Mutational analysis of a nanobody designed against dTTP/UTP pyrophosphatase

A glutamine near the end of a helix was the most distinctive residue of the chosen site on dTTP/UTP pyrophosphatase, lying between a small hydrophobic patch and an acidic loop. A neighbouring hairpin of two strands completed the surface. All structures and binding outcomes described here came from computational prediction, and none was measured experimentally.

The target sequence was: MRIVLASASLRRQELLKRLYNRFDIIISNFDEESVKYNGSPEEYVKELSNGKALDVAQTLDDGAIVIAADTIVVHDNNILLKPKDENDAEKMLKSLSGDIHHVYSGVTVVNTYNGKIVNEAVVTEVKFSELKDEEIKRYIKTGEPMDKAGAYGIQGYGGIFVEKINGSYYNVVGLPLNKLKNMLEEVM

The starting nanobody sequence was: QVQLVEYGGGSVQAGGYLRLSCVASGSLSNVFMLGWYRQAPGKERELVASILSGGNTIYADSVKGRFTISRDNAKNTVYLQMNSLKPEDTAVYYCAAILKTANGEPYWGQGTQVTVSS

This is the structural model for those sequences.
Amino acid sequence: MRIVLASASLRRQELLKRLYNRFDIIISNFDEESVKYNGSPEEYVKELSNGKALDVAQTLDDGAIVIAADTIVVHDNNILLKPKDENDAEKMLKSLSGDIHHVYSGVTVVNTYNGKIVNEAVVTEVKFSELKDEEIKRYIKTGEPMDKAGAYGIQGYGGIFVEKINGSYYNVVGLPLNKLKNMLEEVM
Amino acid sequence: QVQLVEYGGGSVQAGGYLRLSCVASGSLSNVFMLGWYRQAPGKERELVASILSGGNTIYADSVKGRFTISRDNAKNTVYLQMNSLKPEDTAVYYCAAILKTANGEPYWGQGTQVTVSS
């Protein structure tokens, strides 16, 4: 049975190794701007992951299980995407300092052998401790924020900012492994 | 809504051939996968062959090399050419449409009987 991860994210690739020894990586050409945010983070990430999974699945010339995910950080009803530059990263981290935010991931699994499509969202609540300006500046110099939603990575140096979480740790990294395992069972 | 009507079933001797067609109507732009499933008595419905929206095809191992799926977009019709038929191919054959909508149910035709005698 062929497994395909429709994601360029190295974090998701590393996490998926917990479930499969081998899988292919095929990056989606889905137009993410075609999905409009309507105030529901859950629906937004579900639609993004669905579009990515189906875009990759339609290109395959043999059967596969296709997995896609999309992750956003939500604070004060605002979506925090990847920072555009270091100044943007600093603004994001200052806004999260000492406060609670939520990480949403949408996950879609497509089984092209039987046509089943499962689409779910997972949320984790994250609390940051108060961050000092010099801590933020040192962190940004590592480069770690620049390819991550909300300008931080819990599995790396940014982990020192996280006081506690309520929900899946792996969801915050970018692939909610427990939910994904259950979804993979459901699509069979 | 999508509606599917199958044609072309019947009885043949082993080694023979049949061509099934499935005429699709309704809103087809959101179809991810169009294909043929079959169900023998007492068995679960299984995929036979499908065409994905990108044009690529998938076949069950039991029919590879014997069956060919094709699509005529102008007629909204999907065909299944079945060659070298075997008694174990005896089943009700269903056309199915699967939409790009997550967690949605497939649209099914009413089915057409294929009987292959030895």
């Amino acid at each position: 049975m062929r497994i395909v991860l429709a994601s360029a994210s190295l974090r998701r690739q590393e996490l998926l190794k917990r479930l499969y020894n081998r899988f292919d990586i095929i990056i989606s050409n889905f137009d993410e701007e075609s999905v409009k945010y309507n105030g529901s983070p859950e629906e937004y990430v579900k639609e993004l992951s669905n579009g990515k999974a189906l875009d990759v699945a339609q290109t395959l010339d043999d059967g596969a299980i296709v997995i896609a995910a999309d992750t956003i950080v939500v604070h004060d009803n605002n979506i925090l995407l990847k920072p555009k530059d270091e100044n943007d990263a600093e603004k994001m981290l200052k806004s999260l300092s000492g406060d609670i935010h939520h990480v949403y991931s949408g996950v879609t699994v497509v089984n092209t052998y039987n046509g089943k499509i499962v689409n779910e969202a997972v949320v984790t609540e994250v609390k940051f401790s108060e961050l000092k300006d010099e801590e933020i500046k040192r962190y940004i110099k590592t480069g770690e924020p620049m390819d991550k939603a909300g300008a931080y990575g819990i599995q790396g140096y940014g982990g020192i900012f996280v006081e506690k979480i309520n929900g899946s740790y792996y969801n915050v990294v970018g692939l909610p492994l427990n939910k994904l395992k259950n979804m993979l069972e459901e699509v069979m | 809504q999508v509606q599917l009507v199958e044609y072309g079933g019947g009885s043949v001797q082993a080694g023979g051939y049949l061509r099934l067609s499935c005429v699709a109507s309704g809103s087809l732009s959101n179809v991810f996968m169009l294909g043929w499933y079959r169900q023998a008595p007492g068995k679960e419905r299984e995929l036979v062959a499908s065409i994905l929206s990108g044009g690529n095809t998938i076949y069950a191992d039991s029919v590879k090399g014997r069956f060919t799926i094709s699509r005529d977009n102008a007629k909204n019709t999907v065909y299944l050419q079945m060659n070298s038929l075997k008694p174990e191919d005896t089943a009700v054959y269903y056309c199915a449409a699967i939409l790009k909508t997550a967690n949605g149910e497939p649209y099914w035709g009413q089915g057409t009987q294929v009987t292959v005698s030895s």

Residues were numbered sequentially along each chain, without an antibody numbering scheme. In the starting model, the glutamine, target Q58, lay against L52 and hydrogen bonded to S53, both in the nanobody's CDR2 loop. F32 of CDR1 covered target L54, A57, Q58 and V110, while CDR3 reached both the helix and the hairpin. Each mutant was compared with the parent sequence, meaning the best design available at that point.

The mutant M33->N/T101->F was predicted to bind much more weakly than the starting design. M33 in CDR1 had rested on target G115, whereas T101 in CDR3 had made no lasting contact. The mutant could not be placed reliably on the target, so the loss of methionine packing and the addition of a bulky ring remained equally possible causes.

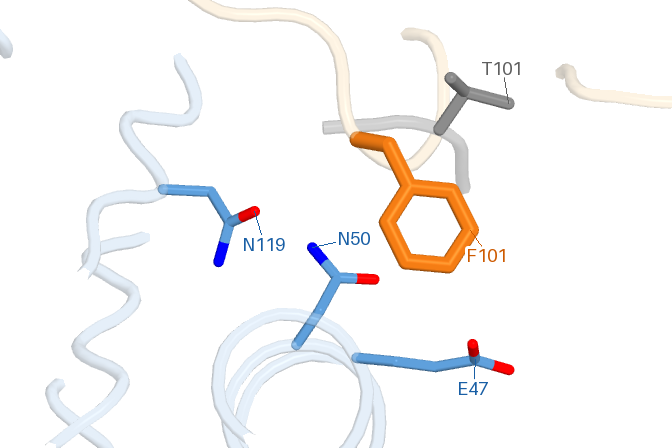
T101->F is shown near target E47, N50 and N119, with the old side chain in gray, the new one in orange and target residues in blue. The close-ups each come from a single predicted structure, whose polar contacts are dashed; some don't hold up in repeat predictions, and the text doesn't count them.

G54->K, in CDR2, was predicted to be neutral. The glycine had only grazed target Q58, and the lysine packed against it, but nanobody N56 lost its hydrogen bond to the backbone of target T59. Gain and loss may have cancelled, and the parent sequence was retained.

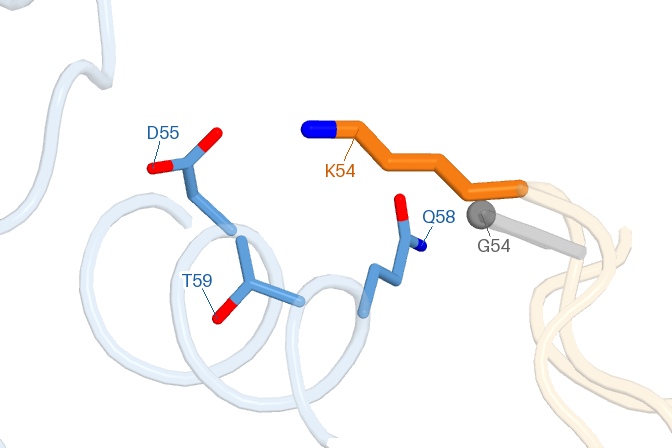
G54->K is shown with target D55, Q58 and T59.

For T57->S/N103->G, predicted binding was much stronger, and this mutant became the parent sequence. Position 57 in CDR2 remained at the margin of target D61. In CDR3, N103 had hydrogen bonded to the backbone of target I117 and N119, whereas the glycine made no persistent contact. Nanobody M33 moved from target G115 to T112, which I58 left, and framework Y37 exchanged its backbone hydrogen bond with target N114 for bonds with T112 and G115. A more flexible CDR3 may have let the nanobody settle differently on the hairpin, although neither mutation was tested alone.

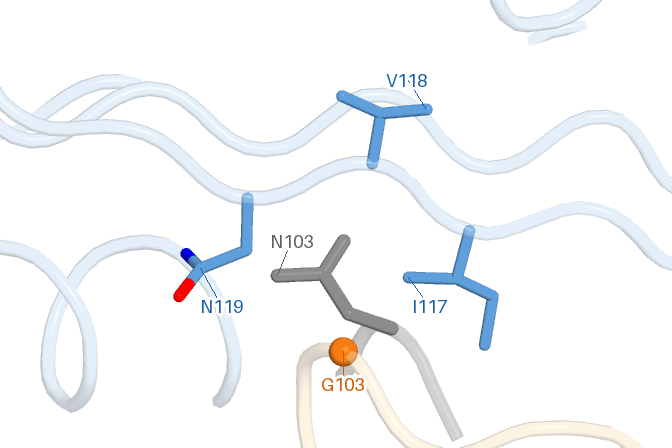
N103->G is shown with target I117, V118 and N119.

L52->T/S57->T was strongly disfavored by the calculation and gave no dependable bound model. In the parent sequence, L52 lay against target Q58 and L60, which a shorter, more polar threonine would probably cover less well. Since the starting design had accommodated T57, the leucine mutation was the likelier cause.

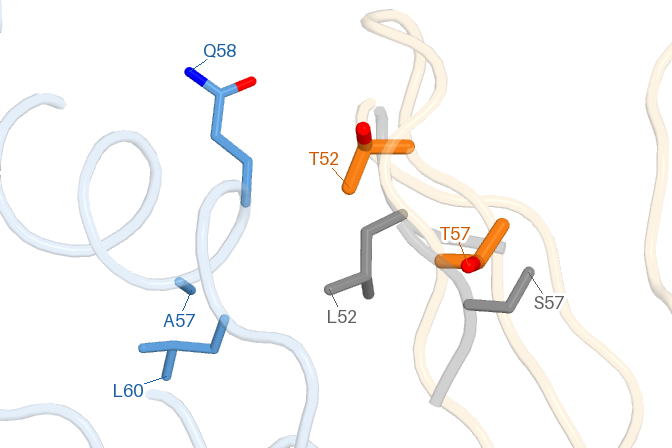
L52->T/S57->T is shown with target A57, Q58 and L60.

The mutant F32->Q/A102->L was a far poorer predicted binder. It placed a polar amide where the phenyl ring had covered target L54, A57 and V110, and enlarged the CDR3 alanine that sat against target N119. Lost hydrophobic burial or crowding could each have contributed, but no convincing complex was available to distinguish them.

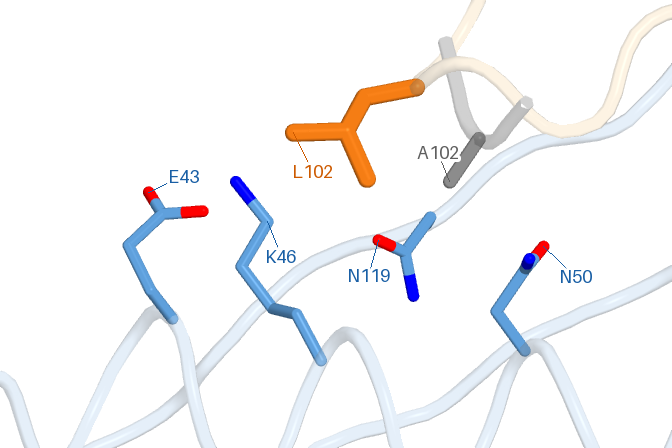
A102->L is shown with target E43, K46, N50 and N119.

With S53->P/A102->Y, predicted binding was much weaker. Proline lacked the hydroxyl and the backbone amide hydrogen with which S53 could bond to target Q58, and tyrosine brought a large ring to the alanine's position beside target N119. The binding mode became uncertain, and the two effects could not be separated.

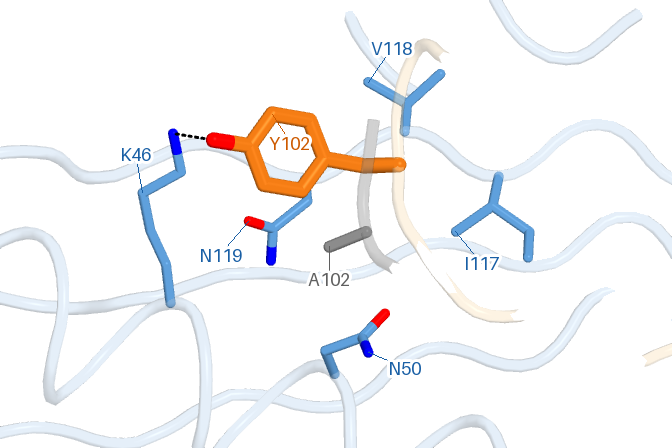
A102->Y is shown with target K46, N50, I117 and N119.

G54->K/A102->P was predicted to bind more weakly. The lysine formed a salt bridge with target D55 and packed on Q58, while the proline added target N50 to the existing N119 contact. However, nanobody L52 left target L60, and N56 traded its backbone hydrogen bond with target T59 for one with Q58. The new contacts apparently did not compensate for this rearrangement of CDR2.

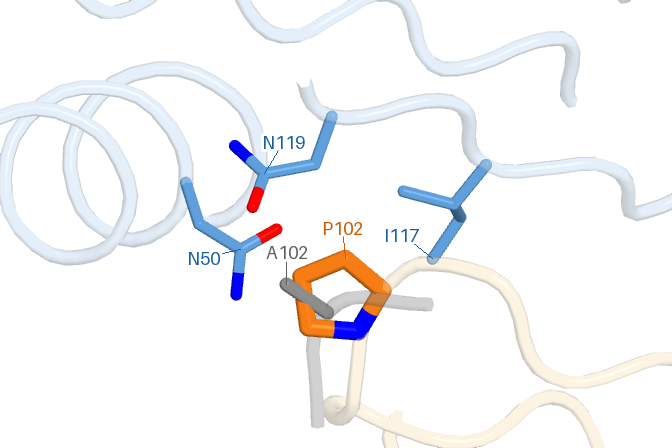
A102->P is shown with target N50, I117 and N119.

The calculation heavily disfavored L52->V/S53->R. Both residues had engaged target Q58, the leucine by packing and the serine by hydrogen bonding. Valine has less reach than leucine and arginine is far larger than serine, so the pair probably no longer fitted around the glutamine, although no trustworthy model was obtained to show this.

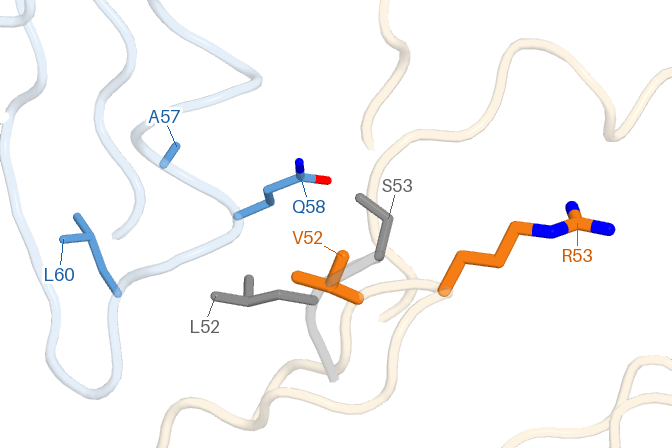
L52->V/S53->R is shown with target A57, Q58 and L60.

The single mutation S57->Q was predicted to be strongly deleterious. Serine and glutamine alike only brushed target D61. Elsewhere, nanobody Y37 lost its hydrogen bond to the backbone of target T112 and L52 lost target L60, although an unfavorable approach between nanobody D61 and target D62 was relieved. The effect was presumably indirect, and the contacts did not account well for its size.

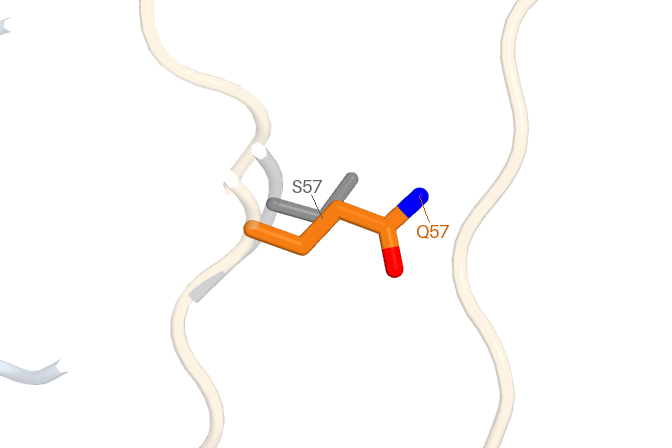
S57->Q is shown with no target residue close enough to be drawn.

N56->L/I98->L was predicted to bind far more weakly, and its placement on the target was unresolved. The amide of N56 in CDR2 had hydrogen bonded to the backbone of target T59 and L60, which a leucine side chain cannot do. In CDR3, the altered branching at position 98 may also have disturbed packing on target G115.

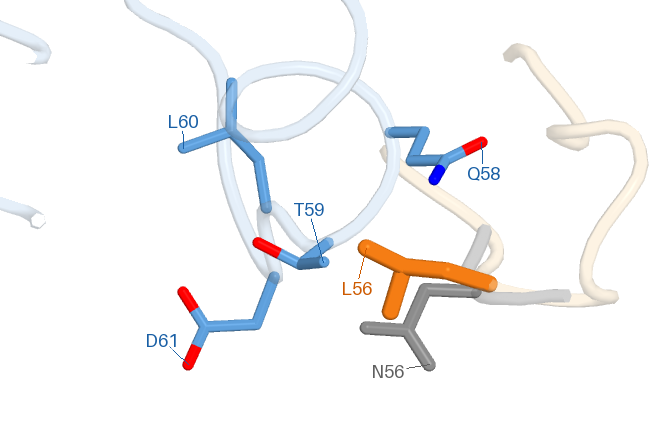
N56->L is shown with target Q58, T59, L60 and D61, with the mutant laid onto the pose of the parent sequence.

S57->L/A102->P was a better predicted binder and became the new parent sequence. L57 stayed peripheral to target D61, while P102 packed on target N50 as well as N119. Nanobody M33 regained target G115, Y37 returned from the backbone of T112 and G115 to that of N114, and N56 packed on target D61, although L52 lost L60. Proline may have stiffened CDR3 in a suitable shape. Because it had also appeared in a disfavored mutant with K54, however, any benefit seemed to depend on the accompanying mutation.

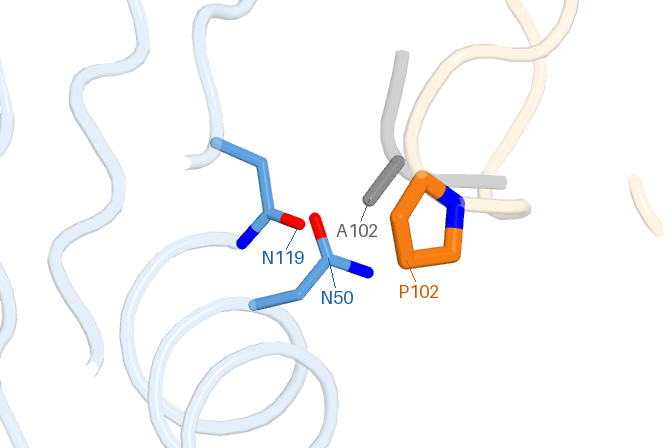
A102->P is shown with target N50 and N119.

Predicted binding was much weaker for L99->Y/P102->Y, a pair of CDR3 mutations. L99 had lightly touched target I117, and its replacement made no stable contact. Y102 only skimmed target N50, where proline had packed against both N50 and N119. The larger rings thus yielded less contact, suggesting that they could not fit closely against this surface.

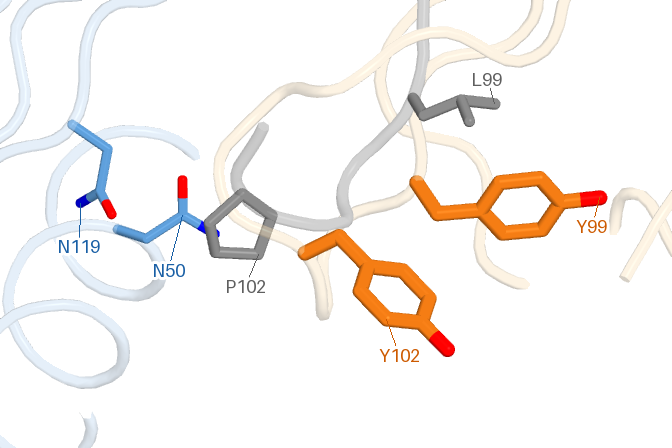
L99->Y/P102->Y is shown with target N50 and N119.

G54->H/P102->T was likewise a much poorer predicted binder, with no well-defined complex. In this parent sequence, the backbone of G54 hydrogen bonded to target Q58, and histidine may have disturbed that geometry. Threonine simultaneously removed the proline ring from target N50 and N119, so the cause remained ambiguous.

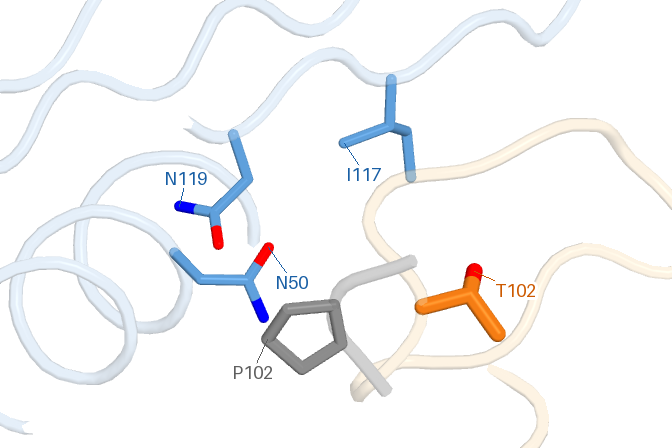
P102->T is shown with target N50, I117 and N119.

On its own, G54->R was predicted to be deleterious. The arginine replaced the glycine's backbone hydrogen bond to target Q58 with packing, and formed a salt bridge with target D55. Nanobody N56 again shifted its hydrogen bond from the backbone of target T59 to that of Q58, and it lost packing on L60 and D61. As with lysine, a long basic side chain appeared to gain contacts on the helix at the expense of those on the adjoining loop.

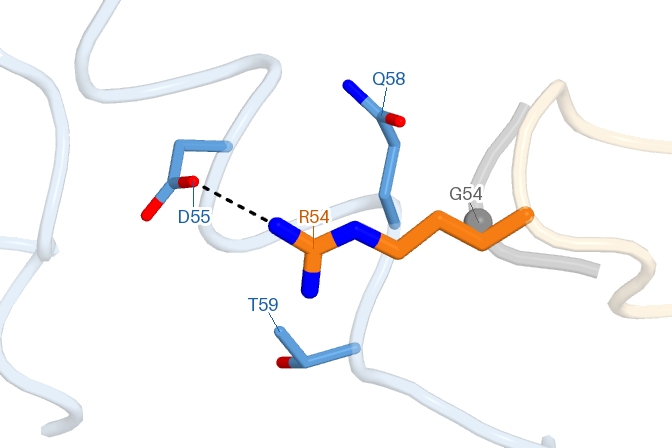
G54->R is shown with target D55, Q58 and T59.

The mutant L57->Y/K100->L was predicted to bind much more weakly and could not be positioned with confidence. K100 in CDR3 had lain along target L54, with its backbone hydrogen bonded to target N50. Leucine could in principle keep that bond but lacked the lysine's length and charge. The tyrosine near target D61 could equally have been responsible, since position 57 had proved sensitive despite its slight contact.

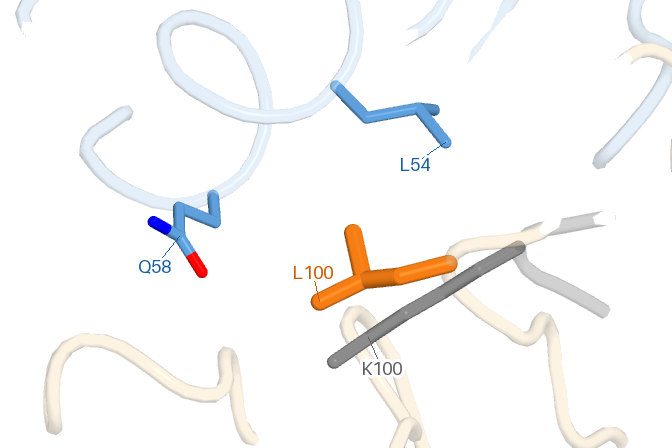
K100->L is shown with target L54 and Q58.

F32->P/K100->R was strongly disfavored by the calculation. Both original residues had packed on target L54. Arginine preserved the charge of K100, whereas proline removed the aromatic ring and constrained the CDR1 backbone, making it the more plausible reason that no credible complex emerged.

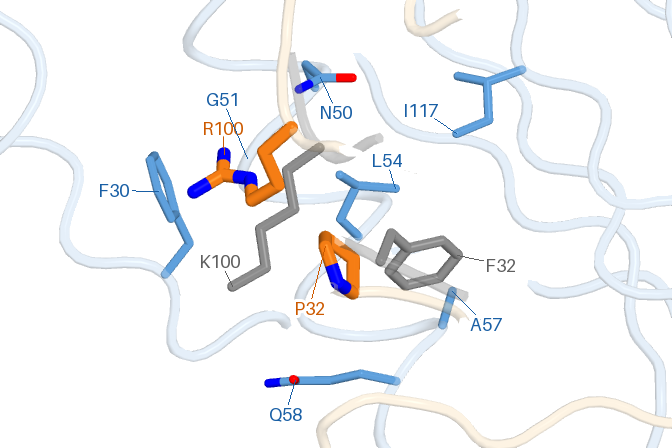
F32->P/K100->R is shown with target N50, L54, A57, Q58 and I117, with the mutant superimposed on the pose of the parent sequence.

For F32->T, predicted binding was far weaker. This mutation alone was enough to leave the nanobody without a reliable binding mode. Threonine was probably too small and polar to cover target L54, A57, Q58 and V110, an interpretation consistent with the mutants carrying glutamine or proline here.

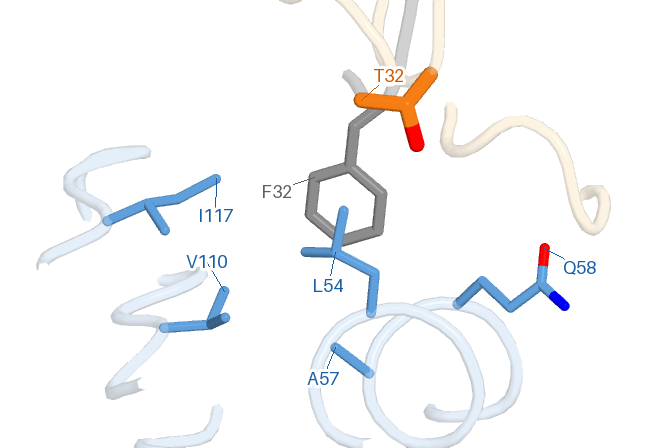
F32->T is shown with target L54, A57, Q58, V110 and I117, with the mutant placed in the pose of the parent sequence.

P106->R, in CDR3, was predicted to be beneficial and was carried forward. The proline had made no consistent contact, whereas the arginine hydrogen bonded to the backbone of target G115. Nanobody F32 gained target I117 and I98 packed on G115, although N56 lost its bond to the backbone of target T59. A long hydrogen-bond donor probably suited the exposed backbone of the hairpin and helped seat the neighbouring hydrophobic residues.

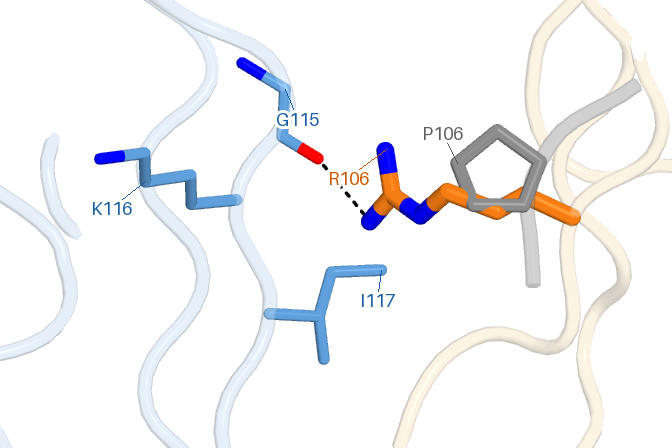
P106->R is shown with target G115, K116 and I117.

This mutant was the best design overall, differing from the start by T57->L/A102->P/N103->G/P106->R. It was a far better predicted binder than the starting nanobody, and its interface was modelled with confidence.

Its sequence was: QVQLVEYGGGSVQAGGYLRLSCVASGSLSNVFMLGWYRQAPGKERELVASILSGGNLIYADSVKGRFTISRDNAKNTVYLQMNSLKPEDTAVYYCAAILKTPGGERYWGQGTQVTVSS

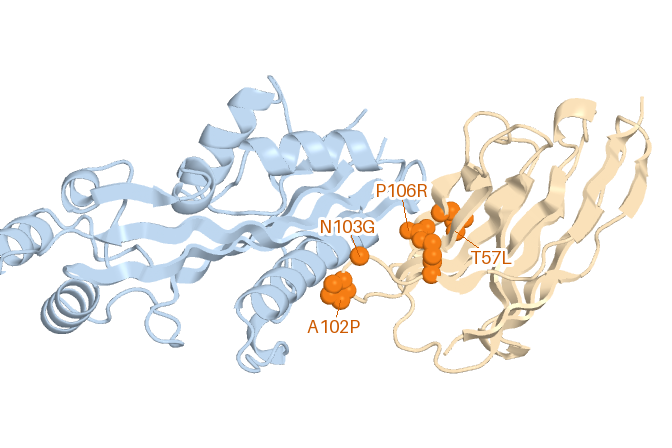
The whole final complex is shown with the target in pale blue, the nanobody in pale orange and the side chains that differ from the start as orange spheres.

Taken together, the predictions favored a large hydrophobic ring at nanobody position 32, covering target L54, A57, V110 and I117 beside Q58. They also favored retaining L52 and S53 against target Q58, an amide at position 56 for the backbone of target L60, and K100 along target L54, although these were changed only in double mutants. At the hairpin, the preferred arrangement combined hydrophobic packing by M33 and I98 on target G115 with hydrogen bonds from Y37 and R106 to the backbone of target N114 and G115. A compact proline at position 102, which finally lay against target E47 and N50, and a glycine at 103 were favored together with their accompanying mutations at position 57.

The predictions argued against small or polar replacements for F32, glutamine at position 57 and, less conclusively, bulky residues at position 102. Basic residues at position 54 offered no predicted advantage over glycine, even when they formed a salt bridge with target D55. The calculation thus favored preserving the close fit around the target helix while adding a hydrogen bond to the exposed backbone of the hairpin.